Shaping a nanobody to a mycobacterial secreted protein

A tyrosine on one of the target's strands marks this binding site, with leucine-bearing loops and an aspartate nearby. The target is a large secreted protein from Mycobacteriaceae, or possibly one domain of it.

Target sequence: MRTLLALTAAVLAVSTAPAASAETAVLPERPGGAGVVFTDNPAIVDPLPMRAESFSRVADDRAVAVHFTTGTPQCYGVHATVAETPETVTVDLRSGTLPEAVGQACILIAVAGTVDVPLQNPLGARQVLTAF

Starting nanobody: QVQLVESGGGLVQPGGSLRLSCAASRSISSFYLVGWYRQAPGKERESVASHYSGDSIDYADSVKGRFTISRDNAKNTVYLQMNSLKPEDTAVYYCTTLRMRGGLVSWGQGTQVTVSS

This is the structural model for those sequences.
Amino acid sequence: MRTLLALTAAVLAVSTAPAASAETAVLPERPGGAGVVFTDNPAIVDPLPMRAESFSRVADDRAVAVHFTTGTPQCYGVHATVAETPETVTVDLRSGTLPEAVGQACILIAVAGTVDVPLQNPLGARQVLTAF
Amino acid sequence: QVQLVESGGGLVQPGGSLRLSCAASRSISSFYLVGWYRQAPGKERESVASHYSGDSIDYADSVKGRFTISRDNAKNTVYLQMNSLKPEDTAVYYCTTLRMRGGLVSWGQGTQVTVSS
Repeated sequence: MRTLLALTAAVLAVSTAPAASAETAVLPERPGGAGVVFTDNPAIVDPLPMRAESFSRVADDRAVAVHFTTGTPQCYGVHATVAETPETVTVDLRSGTLPEAVGQACILIAVAGTVDVPLQNPLGARQVLTAF
Repeated sequence: QVQLVESGGGLVQPGGSLRLSCAASRSISSFYLVGWYRQAPGKERESVASHYSGDSIDYADSVKGRFTISRDNAKNTVYLQMNSLKPEDTAVYYCTTLRMRGGLVSWGQGTQVTVSS
């Protein structure tokens, strides 16, 4: 007579902490502009919190196009993360120096930029916030 | 982040001159690049004058020979001397800084320049 051992796996729900930022604000929705397209770059050096200016929806609703101002893409990059709840999407946007540009002279050009920030869930009717 | 306050705007006749000032809340000499932008009603914000590293200065074609950017590092102040003003120079003028490490851009609240008869 064989006894069946049922193994119950307890799944611990690990809540993610909010982005490490001092403040948040509502990120207004604006039509997409002719800004320079940046690619998210987690390798930027000396990343600093940066207030996003606006966002636009993308066709599949599984990302937001986040609009900002930074320096030239030859010297500077951005890194974005999100914190999602059922009611909100909070964008933590950072500006930093490209690794290959560290120690180089850079030109002051204020660049209107955009970066697509993927979401785990469709945006839907959720409010978008900028952390900074 | 640097706080910037512009002053010196106003109403002036065509052919006239103005000098804009921009006071910075901290030292900007070795850490920041400085410039001026403007935005006319119904138009996009545009670069007017920028310092580059290595003391180069770039001016918009529409203002070359008429406008001069300068800075006084001891006073943490940036200037824009505007000569031979034209009606198309009517705009809000913004002092702008770029933090060389990190690329953060700061703007002042702007000062209105109106060139009209």

All structures and effects here come from computation, and none from experiment. Numbering runs sequentially along each chain, not by an antibody scheme. Each round mutates the template, meaning the best design so far, and is judged against it.

1. Are Leu33Tyr, Ser53Trp and Gly102Leu likely to make the binder stickier toward the target? Prediction: No, likely far less sticky. In the template, Leu33 rests on target Ile107 and Leu108, and Ser53 hydrogen-bonds to the backbone of target Cys106. Gly102, in the CDR3 loop, bonds through its backbone to target Ser95, Gly96 and Thr97. All the replacements are larger and may crowd these close approaches, but the variant has no reliable pose to check.

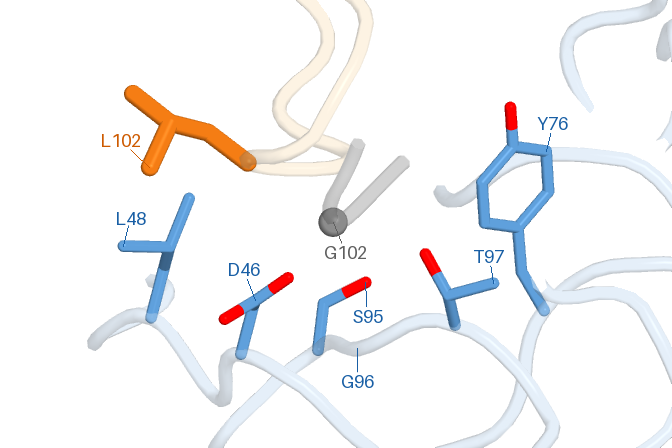
Gly102Leu laid onto the template's pose near target Ser95, Gly96 and Thr97, with the old side chain gray, the new one orange and target residues blue. In every panel, a dashed line is a polar contact in that particular model; some don't hold up in repeat predictions, and the text doesn't count them.

2. After Tyr52Phe and Gly103Arg, how well does this binder bind? Prediction: Probably much less well than before. The template's Tyr52, in CDR2, leans on target Ile107, while the backbone of Gly103 hydrogen-bonds to target Thr70 and Gly71. No trustworthy complex emerges. Phenylalanine keeps the ring, so a long, charged arginine at such a close approach is the likelier culprit, though neither is tested alone.

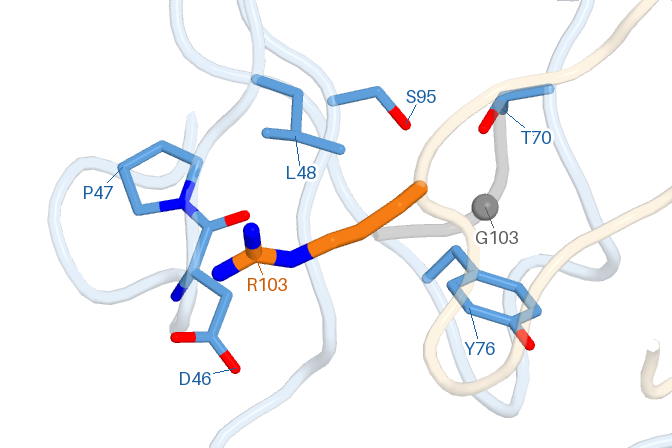
Gly103Arg superimposed on the template's pose, with target Leu48, Thr70 and Tyr76.

3. Is this binder improved by Arg99Ile and Leu104His? Prediction: It appears not; binding worsens sharply. Both CDR3 positions originally touch target Leu48, and Leu104 also covers target Met50. A polar histidine plausibly suits that greasy patch poorly, although the variant's placement is too uncertain to say which mutation matters.

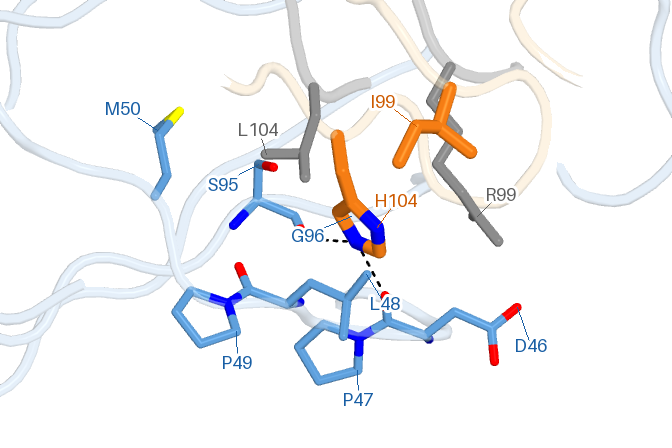
Leu104His and Arg99Ile beside target Leu48, Pro49 and Met50.

4. Are Ser50Val and Gly103His likely to make the binder stickier? Prediction: No, likely much less sticky. The binder's Ser50 only grazes target Leu108, whereas Gly103 lies against target Thr70 and Gly71. The model cannot settle on a pose. As in round 2, a bulky residue may keep this stretch of backbone from its hydrogen-bond partners.

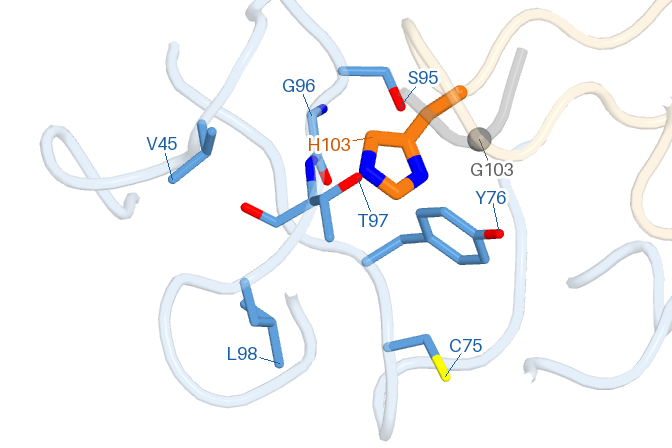
Gly103His laid onto the template's pose, near target Tyr76, Ser95 and Gly96.

5. After Leu98Met, Met100Ile and Gly102Glu, how well does this binder bind? Prediction: Probably far less well. In the template's CDR3, Leu98 sits against target Tyr76 and Leu108, and the backbone of Met100 bonds to that same tyrosine. Glutamate at 102 might bring both bulk and repulsion from target Asp46. With no dependable structure, the loss cannot be assigned to any one mutation.

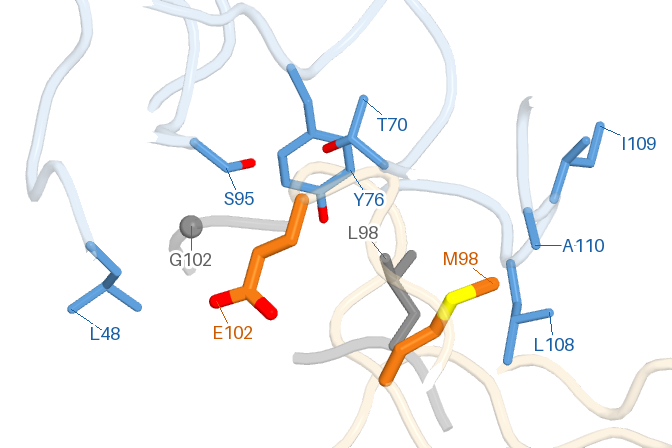
Gly102Glu and Leu98Met overlaid on the template's pose, with target Tyr76, Ser95 and Leu108.

6. Is this binder improved by Leu33Ser and Gly102Ala? Prediction: It appears not; binding worsens, though less steeply than in earlier rounds. Serine shortens the CDR1 side chain that covers target Ile107 and Leu108, and alanine adds a methyl group beside target Ser95. Lost hydrophobic contact is a possible cause, but the pose is uncertain and the two effects cannot be separated.

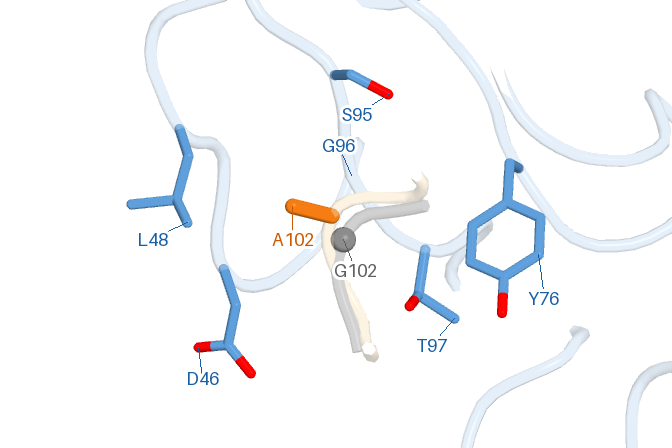
Gly102Ala near target Leu48, Ser95 and Gly96.

7. Are Gly35Ser and Met100Phe likely to make the binder stickier? Prediction: No, likely far less sticky. The template's Gly35 just brushes target Leu108, and Met100 engages target Tyr76 through its backbone. Both mutations could in principle preserve those interactions, yet no credible pose results. The contacts do not explain this loss.

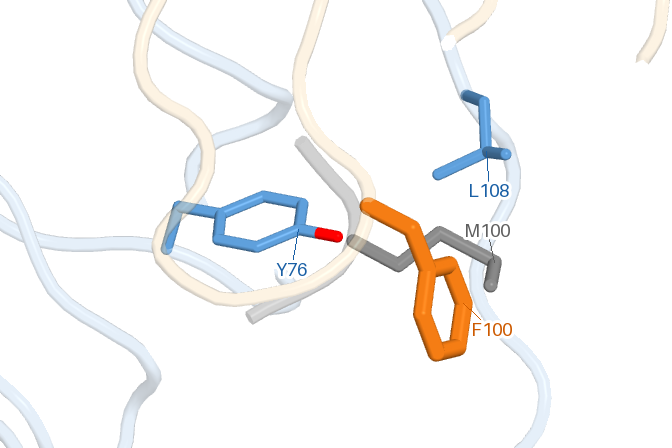
Met100Phe with target Tyr76 and Leu108.

8. After Ser53Ile and Leu104Pro, how well does this binder bind? Prediction: Probably much less well. Isoleucine lacks the hydroxyl with which the binder's Ser53 bonds to the backbone of target Cys106. Proline restricts the CDR3 backbone and offers less reach toward target Leu48 and Met50. Either could explain why the variant finds no convincing position.

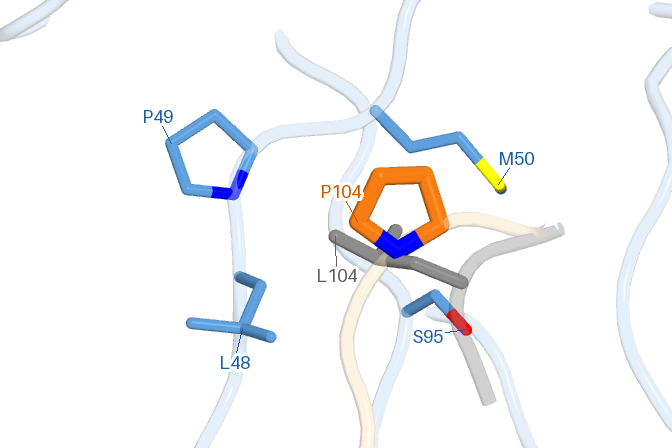
Leu104Pro laid onto the template's pose beside target Leu48, Pro49 and Met50.

9. Is this binder improved by Met100Arg, Gly102Ala and Gly103Ala? Prediction: It appears so, and greatly. The glycines offered backbone hydrogen bonds alone. Now Ala102 nestles against target Leu48 and Ser95 while its backbone bonds to target Thr70 and Ser95, Ala103 meets target Tyr76, and Arg100 lies on target Leu108.

The pose shifts as well. The binder's Tyr32 reaches target Leu108, its Arg45 forms a salt bridge with target Glu53, and its Arg101 bonds to the backbone of target Asp46. Its Leu33 loses its packing, and its Tyr37 loses a bond to target Ala110. The methyl groups may fill small gaps and steady the loop, but credit belongs to the set, since Gly102Ala also featured in round 6. This design becomes the template.

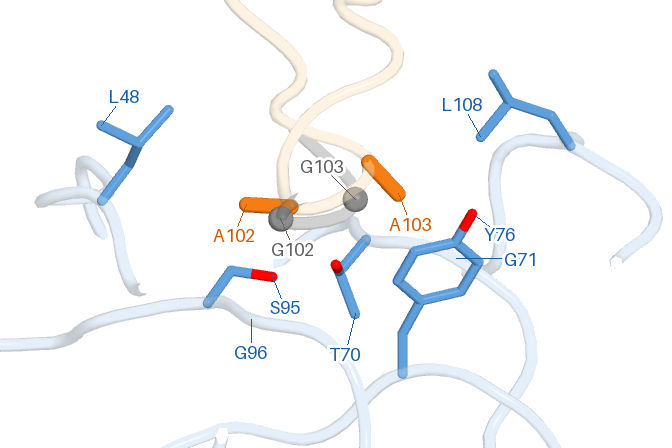
Gly102Ala and Gly103Ala among target Leu48, Thr70, Tyr76 and Ser95.

10. Are Arg100Met, Leu104Phe and Val105Gln likely to make the binder stickier? Prediction: No, likely far less sticky. These undo the arginine lying on target Leu108, put a rigid ring over target Leu48 and Met50, and replace a compact contact on target Thr69 with a longer, polar group. No reliable pose remains, so the reversal at 100 cannot be singled out.

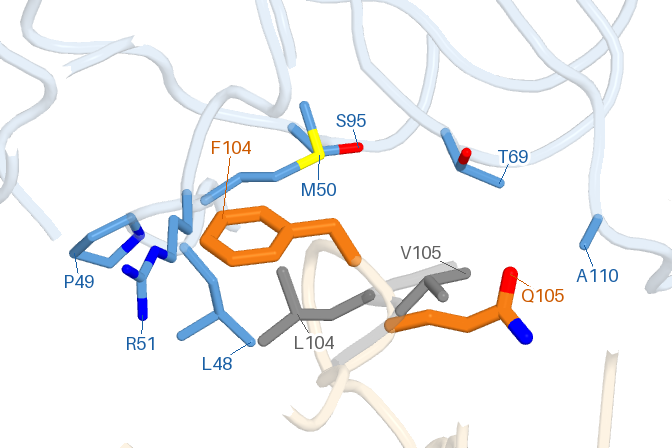
Leu104Phe and Val105Gln superimposed on the template's pose, with target Leu48, Met50 and Thr69.

11. After Arg99Tyr, Arg101Lys and Ala102Val, how well does this binder bind? Prediction: Probably far less well. The template's Arg99 makes only glancing contact, but Arg101 bonds to the backbone of target Asp46 and Pro47. Lysine keeps the charge without arginine's broad hydrogen-bonding group, and branched valine may be too wide beside target Leu48 and Ser95. Both ideas are inferences, as the variant's pose is unresolved.

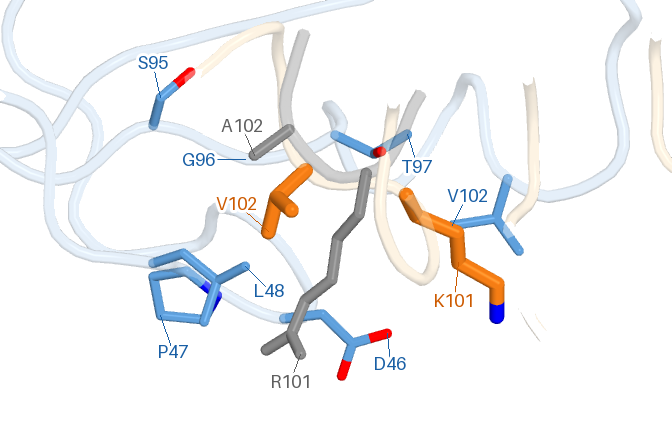
Ala102Val and Arg101Lys near target Asp46, Pro47, Leu48 and Ser95.

12. Is this binder improved by Arg99Pro, Arg100Phe and Arg101Gly? Prediction: It appears not; binding worsens greatly. CDR3 gives up a run of arginines, including those touching target Leu108 and the Asp46 loop. Proline and glycine also alter which shapes the backbone prefers. Lost contacts, lost charge or a reshaped loop could each leave the binder without a clear pose.

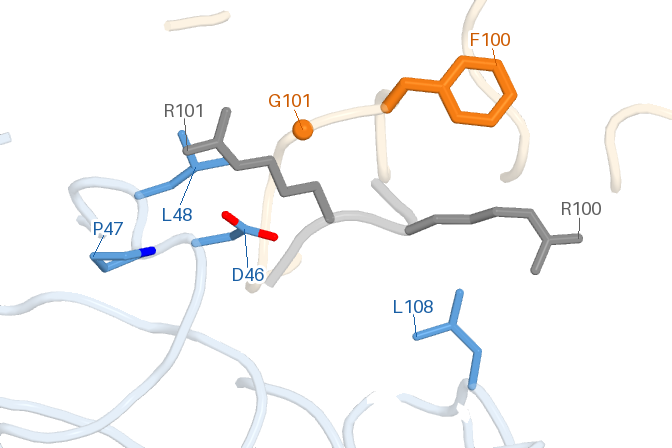
Arg101Gly and Arg100Phe overlaid on the template's pose, with target Asp46, Leu48 and Leu108.

13. Are Ala102Gln and Ala103His likely to make the binder stickier? Prediction: No, likely much less sticky. Both reach farther than the alanines: Gln102 bonds to the backbone of target Asp46, while His103 spreads across target Thr70, Tyr76, Leu108 and Ala110 and bonds to the backbone of target Ile109. But the pose moves. The binder's Arg101 loses its bond to Asp46, its Leu98 leaves Leu108, and its Arg45 salt bridge breaks. The larger residues seem to win contacts at their neighbours' expense.

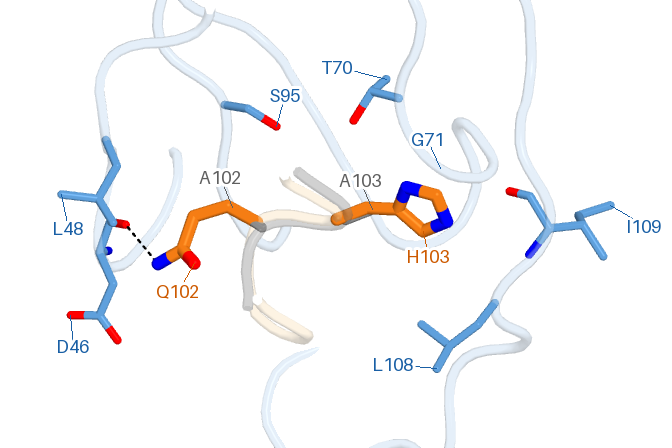
Ala102Gln and Ala103His among target Asp46, Thr70, Ser95, Leu108 and Ile109.

14. After Arg101Leu and Ala102Ile, how well does this binder bind? Prediction: Probably far less well. Leucine's side chain cannot hydrogen-bond to the backbone of target Asp46 and Pro47, and isoleucine adds branched bulk where alanine fits against target Ser95. The model offers no firm pose, which is consistent with either problem.

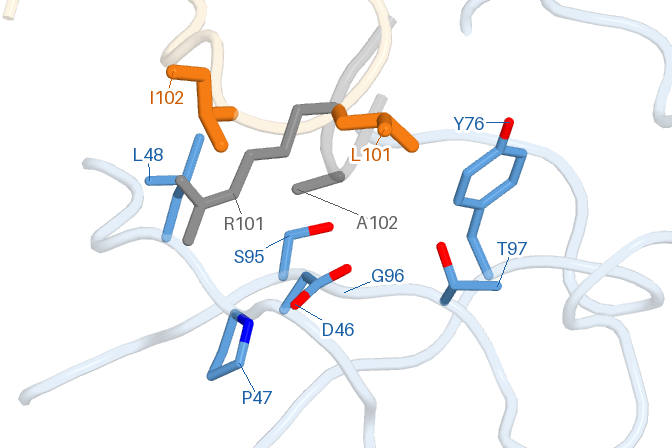
Arg101Leu and Ala102Ile laid onto the template's pose near target Asp46, Pro47, Leu48 and Ser95.

15. Is this binder improved by Tyr32Glu and Leu98Met? Prediction: It appears so. Glu32, in CDR1, gives up most of tyrosine's contact with target Leu108, but Met98 extends from Leu108 to target Ile109 and Ala110. The binder's Tyr37 regains its bond to the backbone of Ala110, and its Tyr52 bonds to that of Leu108. Meanwhile, its Arg45 salt bridge, Arg100 packing and Arg101 bond to target Pro47 disappear.

Flexible methionine may let this hydrophobic loop seat better, though it is not tested alone and was also part of round 5, on a different template. Both mutations carry forward into the new template.

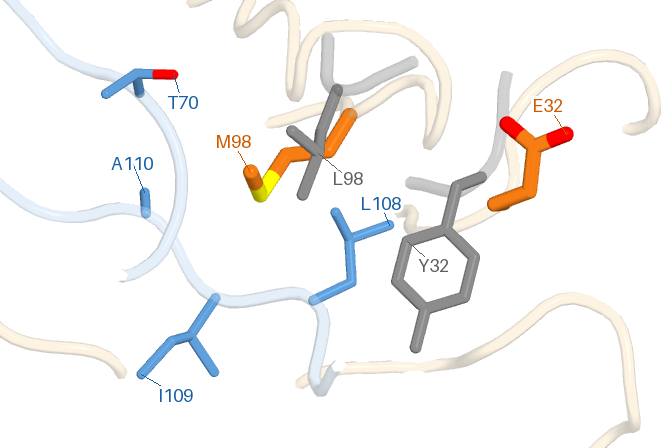
Leu98Met and Tyr32Glu with target Leu108, Ile109 and Ala110.

16. Are Arg101Gln and Val105Leu likely to make the binder stickier? Prediction: No, likely far less sticky. Gln101 keeps arginine's contacts with target Asp46 and Leu48, and Leu105 stays on target Thr69 while reaching target Ala110. However, the binder's framework loses its Tyr37 hydrogen bond and Trp107 packing at Ala110. Leucine may displace them, and removing a positive charge near Asp46 may add to the cost.

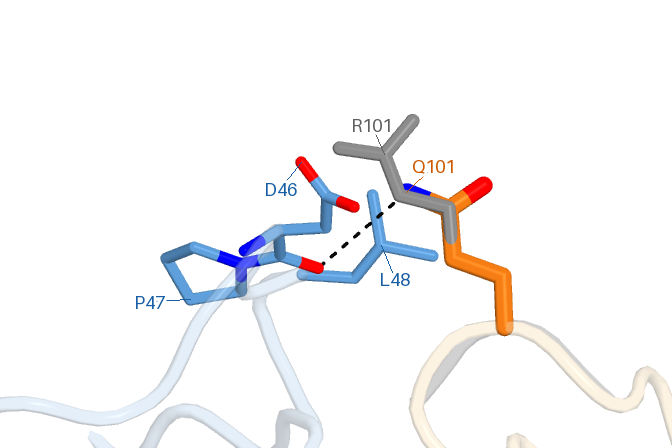
Arg101Gln beside target Asp46, Pro47 and Leu48.

The best design overall comes from round 15 and carries Tyr32Glu, Leu98Met, Met100Arg, Gly102Ala and Gly103Ala. Its interface is modelled with confidence, and it is predicted to bind far better than the starting nanobody.

Final sequence: QVQLVESGGGLVQPGGSLRLSCAASRSISSFELVGWYRQAPGKERESVASHYSGDSIDYADSVKGRFTISRDNAKNTVYLQMNSLKPEDTAVYYCTTMRRRAALVSWGQGTQVTVSS

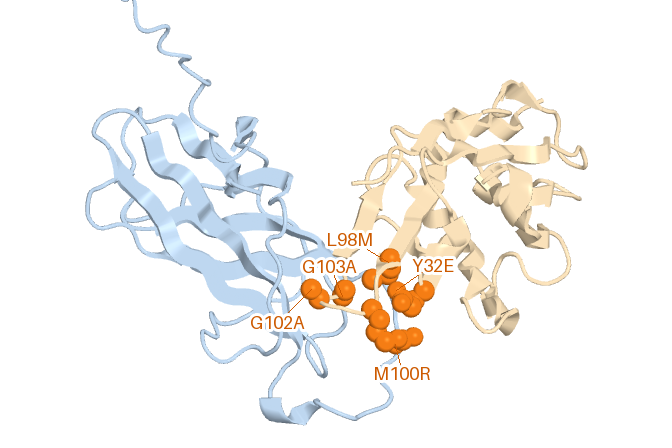
The whole final complex, with the target pale blue, the binder pale orange and side chains that differ from the start as orange spheres.

What does this target want from a binder? The predictions favor a closely fitting CDR3, with alanines at 102 and 103 against target Leu48, Thr70, Tyr76 and Ser95. They favor arginine at 100, bonding to target Tyr76 and the Cys106 backbone, and at 101, reaching the Asp46 backbone. Hydrophobic side chains complete the loop: Met98 along target Leu108 to Ala110, Leu104 on target Leu48 and Met50, and compact Val105 on target Thr69. Outside CDR3, the binder's Leu33, Tyr37, Tyr52 and Trp107 hold the Leu108 to Ala110 stretch through packing and hydrogen bonds to its backbone.

The predictions argue against anything larger than alanine at 102 or 103, against replacing Arg101 or Leu104, and against enlarging Val105. These lessons all come from combined mutations, so they describe patterns rather than isolated effects. Above all, the predictions favor new contacts that leave the binder well seated over bulk that pushes neighbouring residues off the target.